# A nanobody against a Bacteroides tetratricopeptide repeat protein

The surface covered by this nanobody was largely helical, with exposed aromatic, polar and acidic side chains and neighbouring hydrophobic loops. It belongs to a tetratricopeptide repeat protein from Bacteroides, and the sequence used may be only one domain. The structures and binding outcomes described here were estimated by computation, and none has been measured.

Target sequence: MRVRHTKLLSLLFSLTTILLHAGEIPTDTLLAHFYNRAANLMEEGHYDEAQRSFDSAFATRNVKHSFMYPILLNEQATLLVYVGKTEEAFAMKKKCAPLPAADK

Starting nanobody: QVQLVESGGGSVQPGGSLRLSCVVSGYSFTVRASGWFRQVPGKGLEWVSGIYVDSGSTYYADSVKGRFTISQDNAKNTVYLQMNSLKPEDTAMYYCAAFGSTVSSPISRIYWGKGTQVTVSS

In silico complex, binder last:
Amino acid sequence: MRVRHTKLLSLLFSLTTILLHAGEIPTDTLLAHFYNRAANLMEEGHYDEAQRSFDSAFATRNVKHSFMYPILLNEQATLLVYVGKTEEAFAMKKKCAPLPAADK
Amino acid sequence: QVQLVESGGGSVQPGGSLRLSCVVSGYSFTVRASGWFRQVPGKGLEWVSGIYVDSGSTYYADSVKGRFTISQDNAKNTVYLQMNSLKPEDTAMYYCAAFGSTVSSPISRIYWGKGTQVTVSS
């Protein structure tokens, strides 16, 4: 049974395009991609793959300035609990940084 | 089912204004943050603005600061984007996003609307 090449090629092309244009792609676009992938993998129980997607999110340039950064920290902590790393999860939740400065 | 329904898009001339609305619904859905993203055909999804439900803190991309205002009406489960001083560069499909969870899906995740088109042209 063959895997459909079109869907797999489309996914690989999207990731390649993001990497090739990383300096032009807004940080939050990359983070939304990596986070939703991690969340889906967590719901499927694929925790190692979910961790790799979180690692990609945290490696994104300027991640700490993103609206999504506190979300990433909290959900990374949730994954750590799922894999039995409760001390690391607790330390991660303590590092929930404030959001980027609010416009007033 | 979690559903996000955008409205308020349309065509305006440069310098005009539009107000986008997003009604968020779903049994047992708890929203923690909401926001707006936009996409120009052939380009990636760009974050525009966000709001955290508990703190009410608002955040904006540099390209829209001073022109766009995000707000929420928690009683109506609605988030708004007031867009003033619109430019041709703001032409895009605008998507509402909500971060939250349900009883049946307790891992919080981002849910997306179907989008509403905004076109700014002479």

Numbering runs sequentially along each chain, without an antibody scheme. At the start, the binder's CDR1 and CDR2 gathered around the target's loop residue Phe67, its CDR3 lay across helical residues from Tyr35 to Tyr82, and its framework met target Asp28 and Thr29. Each step changed the binder and was compared with the reference, the best design up to that point.

Step 1. Tyr52Thr in CDR2 was combined with Arg109Phe in CDR3. Tyr52 had hydrogen-bonded to the backbone of target Phe67 and rested against Phe67, Ile71 and Leu99, while Arg109 had a hydrogen bond to target Asn40 and a salt bridge to Glu43. Predicted affinity was lower, and the reference stayed. The variant could not be placed reliably on the target. Losing either the aromatic ring or the positive charge might have been responsible.

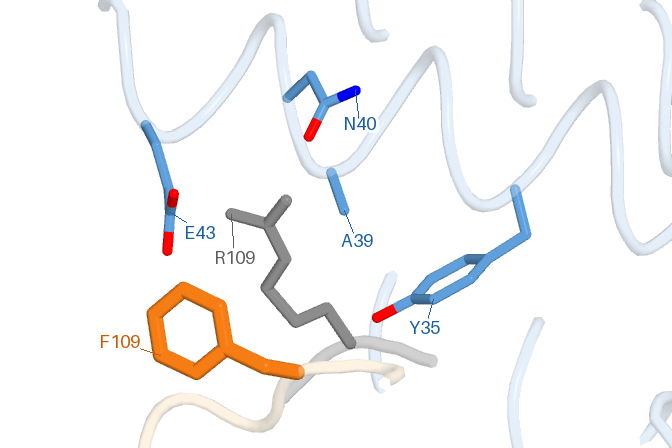
Arg109Phe laid onto the earlier pose near target Tyr35, Ala39, Asn40 and Glu43, with the old side chain gray, the new one orange and target residues blue. Only one of the repeated predictions is pictured each time, with dashes for its possible hydrogen bonds; the text follows the consensus of the predictions, so the two can differ.

Step 2. Ser34Tyr replaced a small CDR1 residue that only grazed target Phe67. The variant was predicted to bind far better and became the reference. Tyrosine also did no more than graze Phe67, but binder Phe99 moved from target Glu75 onto Phe67 and Met68, and binder Ser108 gained a backbone hydrogen bond with Glu75. The benefit therefore seemed indirect, perhaps because the larger ring helped position CDR3.

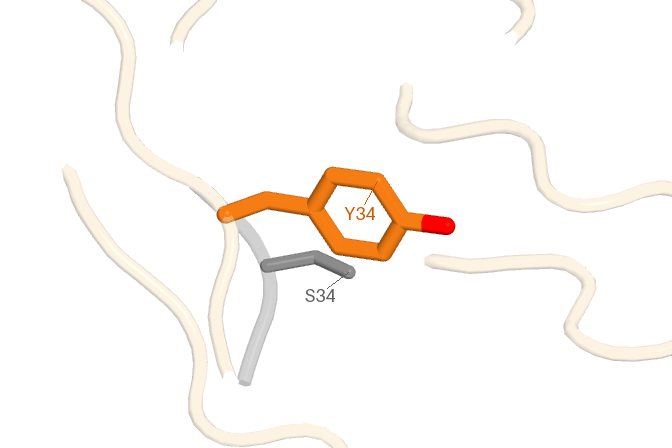
Ser34Tyr, with no target residue near enough to be drawn.

Step 3. Ile107Phe altered a CDR3 residue nestled among target Ala39, Met42, Glu43 and Tyr82. It came out behind in the prediction and was dropped. Phenylalanine kept Met42 and Tyr82 and reached Thr78, but lost Ala39 and Glu43, while binder Ile110 stopped packing against target Asn36. The flat ring probably fitted this patch less well than the compact, branched isoleucine.

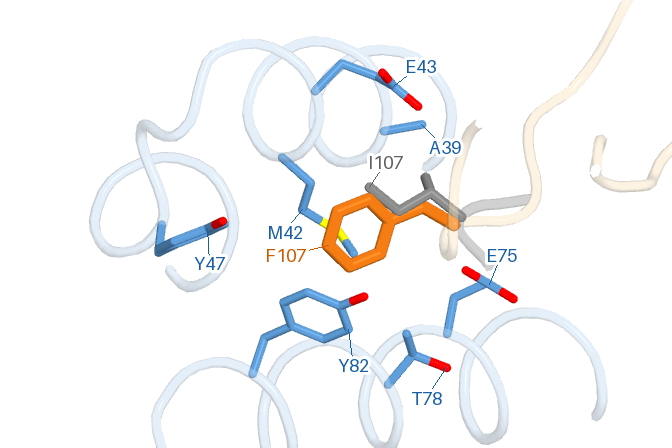
Ile107Phe among target Ala39, Met42, Glu43, Thr78 and Tyr82.

Step 4. Arg109Lys and Ile110Leu were made together. Arg109 had lain against target Ala39 and bonded with Asn40 and Glu43; Ile110 had touched target Ala32, Tyr35 and Asn36. The pair was expected to reduce affinity and was not kept. Lysine preserved the arginine's contacts, whereas leucine traded packing on Tyr35 and Asn36 for Met68. The pose shifted, and binder Phe99 left target Phe67 and Met68. Leucine looked the likelier cause, though this step alone could not establish that.

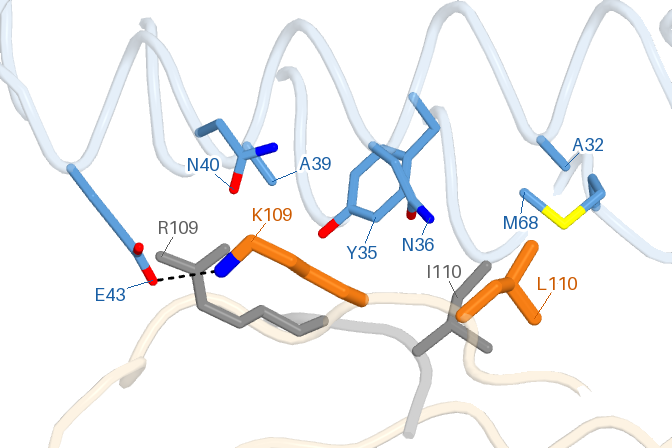
Arg109Lys and Ile110Leu beside target Ala32, Tyr35, Asn36, Asn40, Glu43 and Met68.

Step 5. Ile107Leu moved the branch point of the side chain that sat against target Ala39, Met42, Glu43 and Tyr82. The variant was predicted to bind worse, so isoleucine remained. In a shifted pose, leucine touched only target Thr78, and binder Phe99 again left Phe67 and Met68. Since leucine and isoleucine are isomers, this result and step 3 suggested that shape mattered here beyond hydrophobicity.

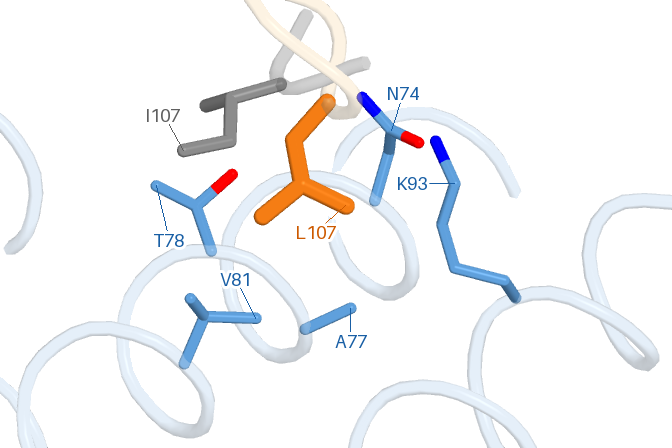
Ile107Leu, with the old binder laid onto the new pose, near target Asn74, Ala77, Thr78 and Val81.

Step 6. Thr58Ser in CDR2 and Tyr111Leu in CDR3 changed residues that had no consistent contact with the target. Together they were predicted to be deleterious, and both were discarded. Neither replacement gained a steady contact, yet the pose moved. The contacts did not explain this outcome.

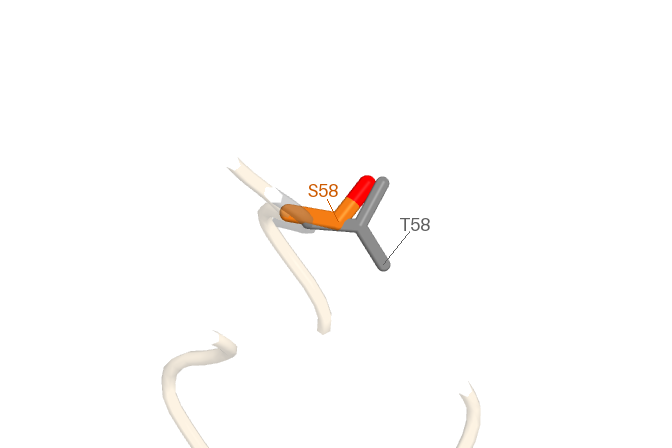
Thr58Ser, with no target residue close enough to show.

Step 7. Arg109Lys was made alone, at the position facing target Ala39, Asn40 and Glu43. Predicted affinity was higher, and this became the reference. Lysine packed less against the helix but kept the Asn40 hydrogen bond and Glu43 salt bridge, and binder Ser108 added a hydrogen bond to target Tyr35. The slimmer cation may have let its neighbour settle more favorably. The result also pointed to Ile110Leu as the liability in step 4.

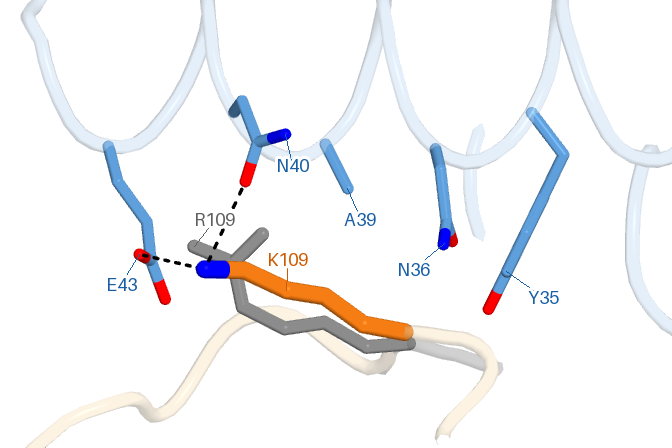
Arg109Lys beside target Tyr35, Asn36, Ala39, Asn40 and Glu43.

Step 8. Ile51Tyr enlarged a CDR2 residue that just brushed target Phe67. The change was expected to reduce affinity, and the reference held. Tyrosine made no steady contact with the target, but losing so faint a touch hardly accounted for the result.

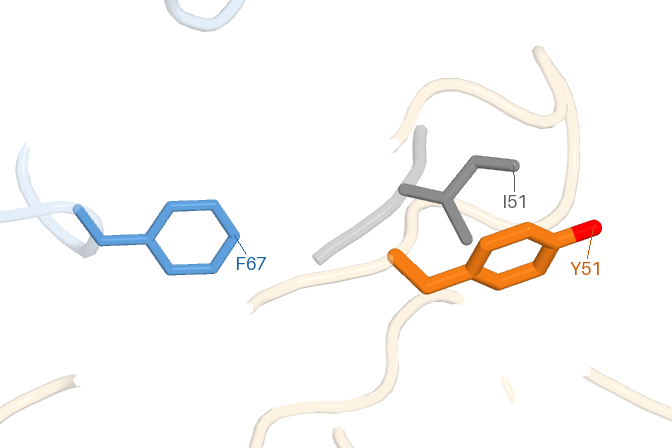
Ile51Tyr near target Phe67.

Step 9. Ala33His replaced a CDR1 methyl group that pressed against target Phe67. The variant came out far behind in the prediction and was rejected. Histidine only skimmed target Ile71, and binder Tyr52 lost both its hydrogen bond to the Phe67 backbone and its packing on Pro70 and Ile71. The larger, polar ring probably crowded a tight spot and displaced Tyr52.

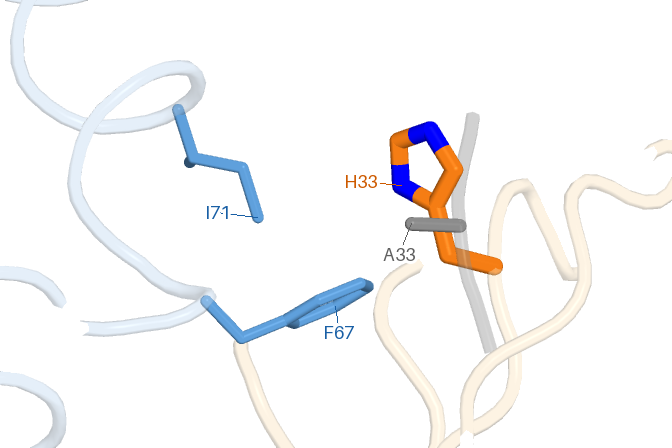
Ala33His beside target Phe67 and Ile71.

Step 10. Tyr52Lys was paired with Pro106Phe. Tyr52 had bonded to the backbone of target Phe67 and packed against Phe67, Pro70 and Ile71, while Pro106 in CDR3 lay at the fringe of target Glu43. Predicted affinity was much lower, and neither change was kept. As in step 1, no dependable pose emerged. Lysine would be a poor match for that hydrophobic patch, but removing proline could also have loosened CDR3.

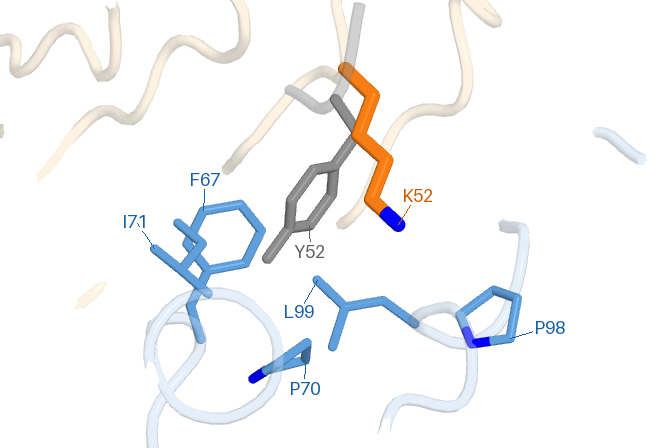
Tyr52Lys near target Phe67, Pro70, Ile71 and Leu99.

Step 11. Tyr59Phe and Ser108Gly each removed a hydroxyl group. Tyr59 in CDR2 had covered target Phe67, Leu99 and Ala102; Ser108 had backbone hydrogen bonds with target Tyr35 and Glu75, plus a side-chain bond to Tyr35. The variant was predicted to bind worse and was set aside. Phenylalanine lost Leu99, while glycine kept only the backbone bonds. Either loss, or glycine's flexibility, could have contributed.

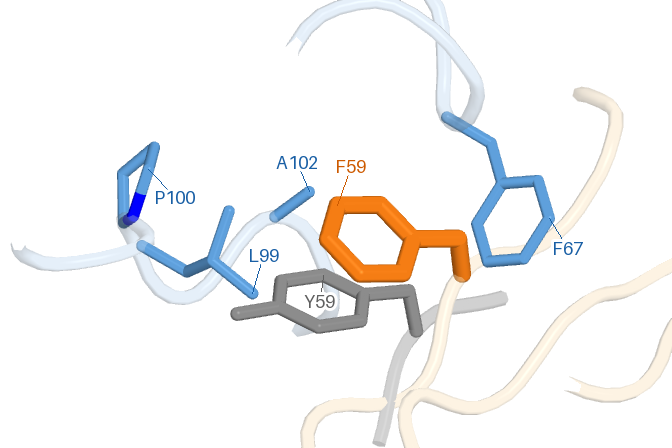
Tyr59Phe near target Phe67, Leu99, Pro100 and Ala102.

Step 12. Tyr34Ser restored the original residue where tyrosine had only glancing contact with target Phe67. The reversal was predicted to be deleterious, so tyrosine stayed. Serine's own contact was just as faint, but binder Tyr52 lost target Pro70, binder Phe99 lost target Met68, and Ser108 lost its side-chain bond to Tyr35. This supported the idea that Tyr34 organized its neighbours.

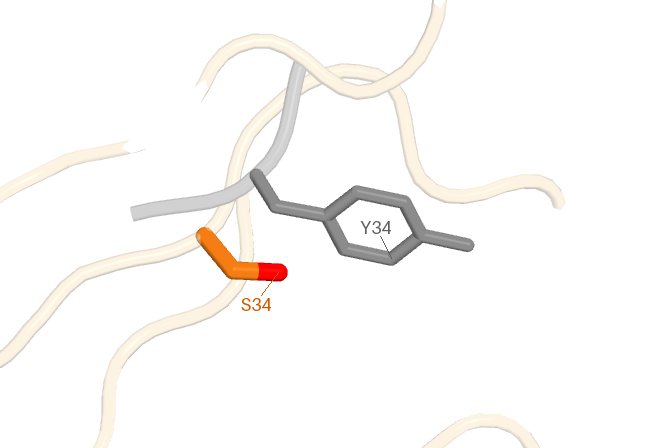
Tyr34Ser, with no target residue within drawing range.

Step 13. Arg32Ile in CDR1 was combined with Ile51Tyr. Arg32 had begun with a salt bridge to target Glu75 but had no steady partner in the reference, and Ile51 brushed target Phe67. The pair was expected to enhance affinity and became the reference. Ile32 packed against target Ile71, Tyr51 remained marginal, and binder Tyr59 gained target Pro100. Because Ile51Tyr alone had fallen behind in step 8, the gain probably came from exchanging an idle charge for a hydrophobic contact at position 32.

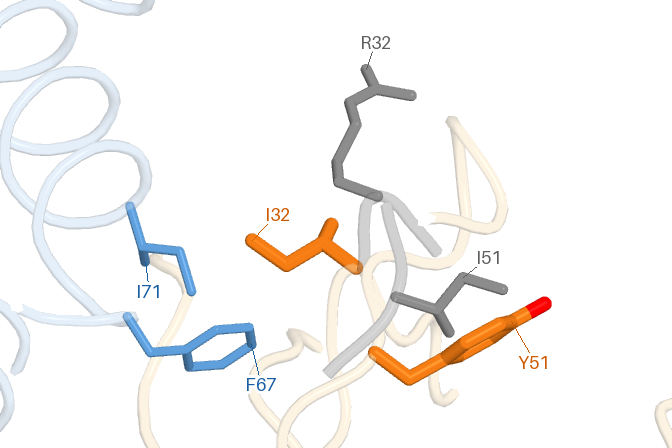
Arg32Ile and Ile51Tyr near target Phe67 and Ile71.

Step 14. Val53Glu introduced a charge at a CDR2 position with no lasting target contact. It was predicted to be neutral and was not adopted. Glutamate found no partner on the target either, and presumably remained exposed to solvent.

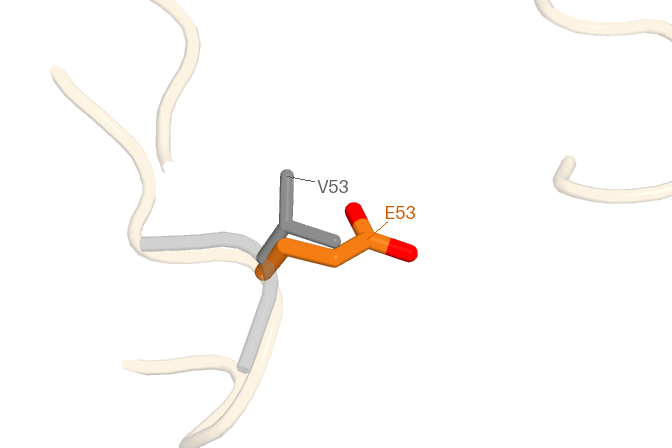
Val53Glu, with no target residue near enough to appear.

Step 15. Tyr59Phe was made alone, on a ring now resting against target Phe67 and Pro100. Predicted affinity was about the same, and the reference kept its tyrosine. Phenylalanine retained both contacts and added Leu99, so the hydroxyl appeared dispensable. This cast suspicion on Ser108Gly in step 11, although the reference had changed in between.

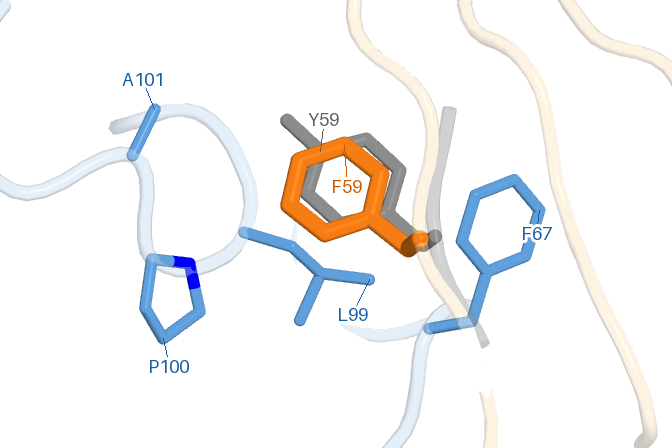
Tyr59Phe beside target Phe67, Leu99, Pro100 and Ala101.

Step 16. Tyr34Phe was paired with Lys109Tyr. Tyr34 had grazed target Phe67, while Lys109 had touched target Ala39 and bonded with Asn40 and Glu43. The variant was predicted to bind far worse and was discarded. Phe34 still grazed Phe67; Tyr109 packed on Ala39 and Asn40 and bonded to the Ala39 backbone, but could form no salt bridge. The pose shifted, and binder Ile107 and Ser108 lost hydrogen bonds to Glu43 and Tyr35, respectively. The missing charge was a plausible cause, though Tyr34's hydroxyl may also have mattered.

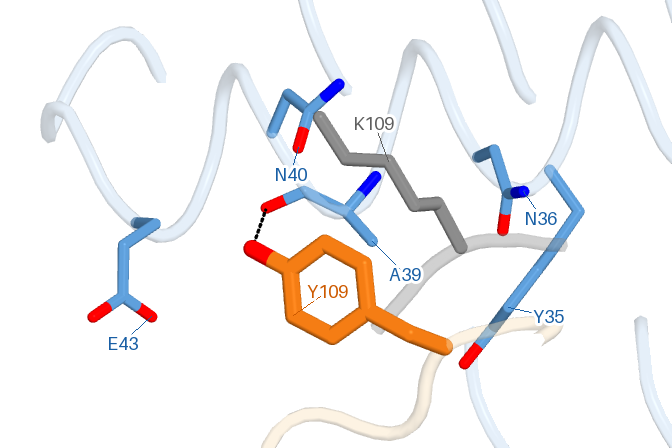
Lys109Tyr beside target Tyr35, Asn36, Ala39, Asn40 and Glu43.

Step 17. Gly50Gln and Tyr59Glu both changed CDR2, where Gly50 had been just within reach of target Phe67 and Tyr59 had covered Phe67 and Pro100. The pair came out far behind in the prediction, leaving the reference unchanged. Glutamine stayed marginal and glutamate had no steady contact. In the shifted pose, binder Ala33 left Phe67, and framework Leu45 and Trp47 lost target Thr29 and Asp28, respectively. A charge on a hydrophobic surface, added bulk at position 50, or both could have been responsible.

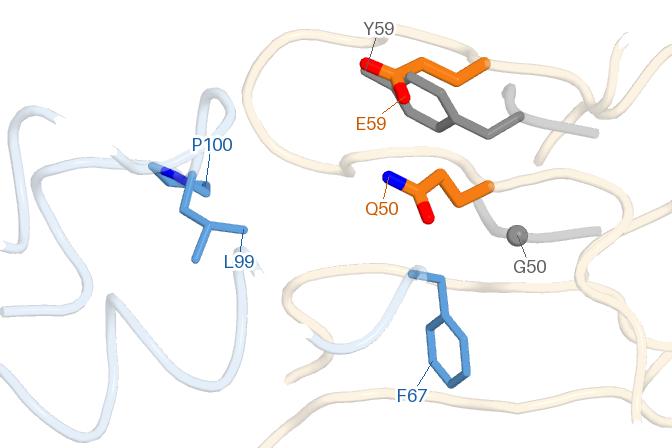
Tyr59Glu and Gly50Gln near target Phe67, Leu99 and Pro100.

The best design overall came from step 13 and carried Arg32Ile, Ser34Tyr, Ile51Tyr and Arg109Lys. It was predicted to bind far better than the starting nanobody, with a confidently modelled interface.

Final nanobody: QVQLVESGGGSVQPGGSLRLSCVVSGYSFTVIAYGWFRQVPGKGLEWVSGYYVDSGSTYYADSVKGRFTISQDNAKNTVYLQMNSLKPEDTAMYYCAAFGSTVSSPISKIYWGKGTQVTVSS

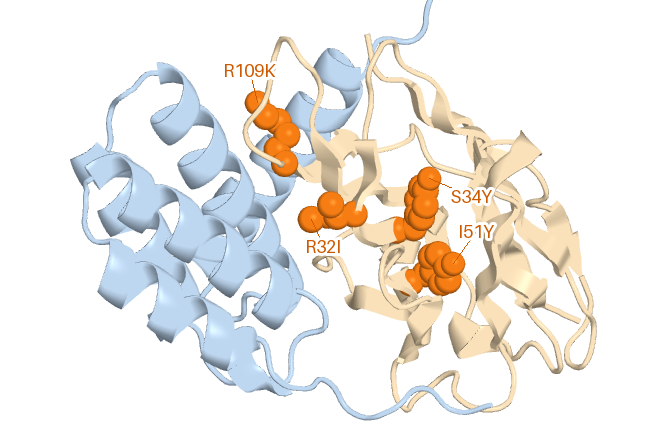
The whole final complex, with the target pale blue, the binder pale orange and side chains that differ from the start as orange spheres.

Around target Phe67 and Ile71, the predictions favored close hydrophobic packing: a small Ala33, probably a hydrophobic residue at binder position 32, and an aromatic ring at 59, with or without a hydroxyl. Tyr52 supplied packing and a hydrogen bond, although it was never changed alone. Tyr34 appeared to support the interface indirectly. Binder Phe99, Leu45 and Trp47 also made contacts but were not varied.

Along the target's helices, the predictions favored isoleucine at binder positions 107 and 110, probably serine at 108 to bond with Tyr35, and a cation at 109 facing Asn40 and Glu43, with lysine ahead of arginine. They argued against histidine at 33 and against reshaping either CDR3 isoleucine, even to leucine. With less certainty, since the evidence came from paired changes, they also argued against giving up the rings at 52 and 59 or the charge at 109.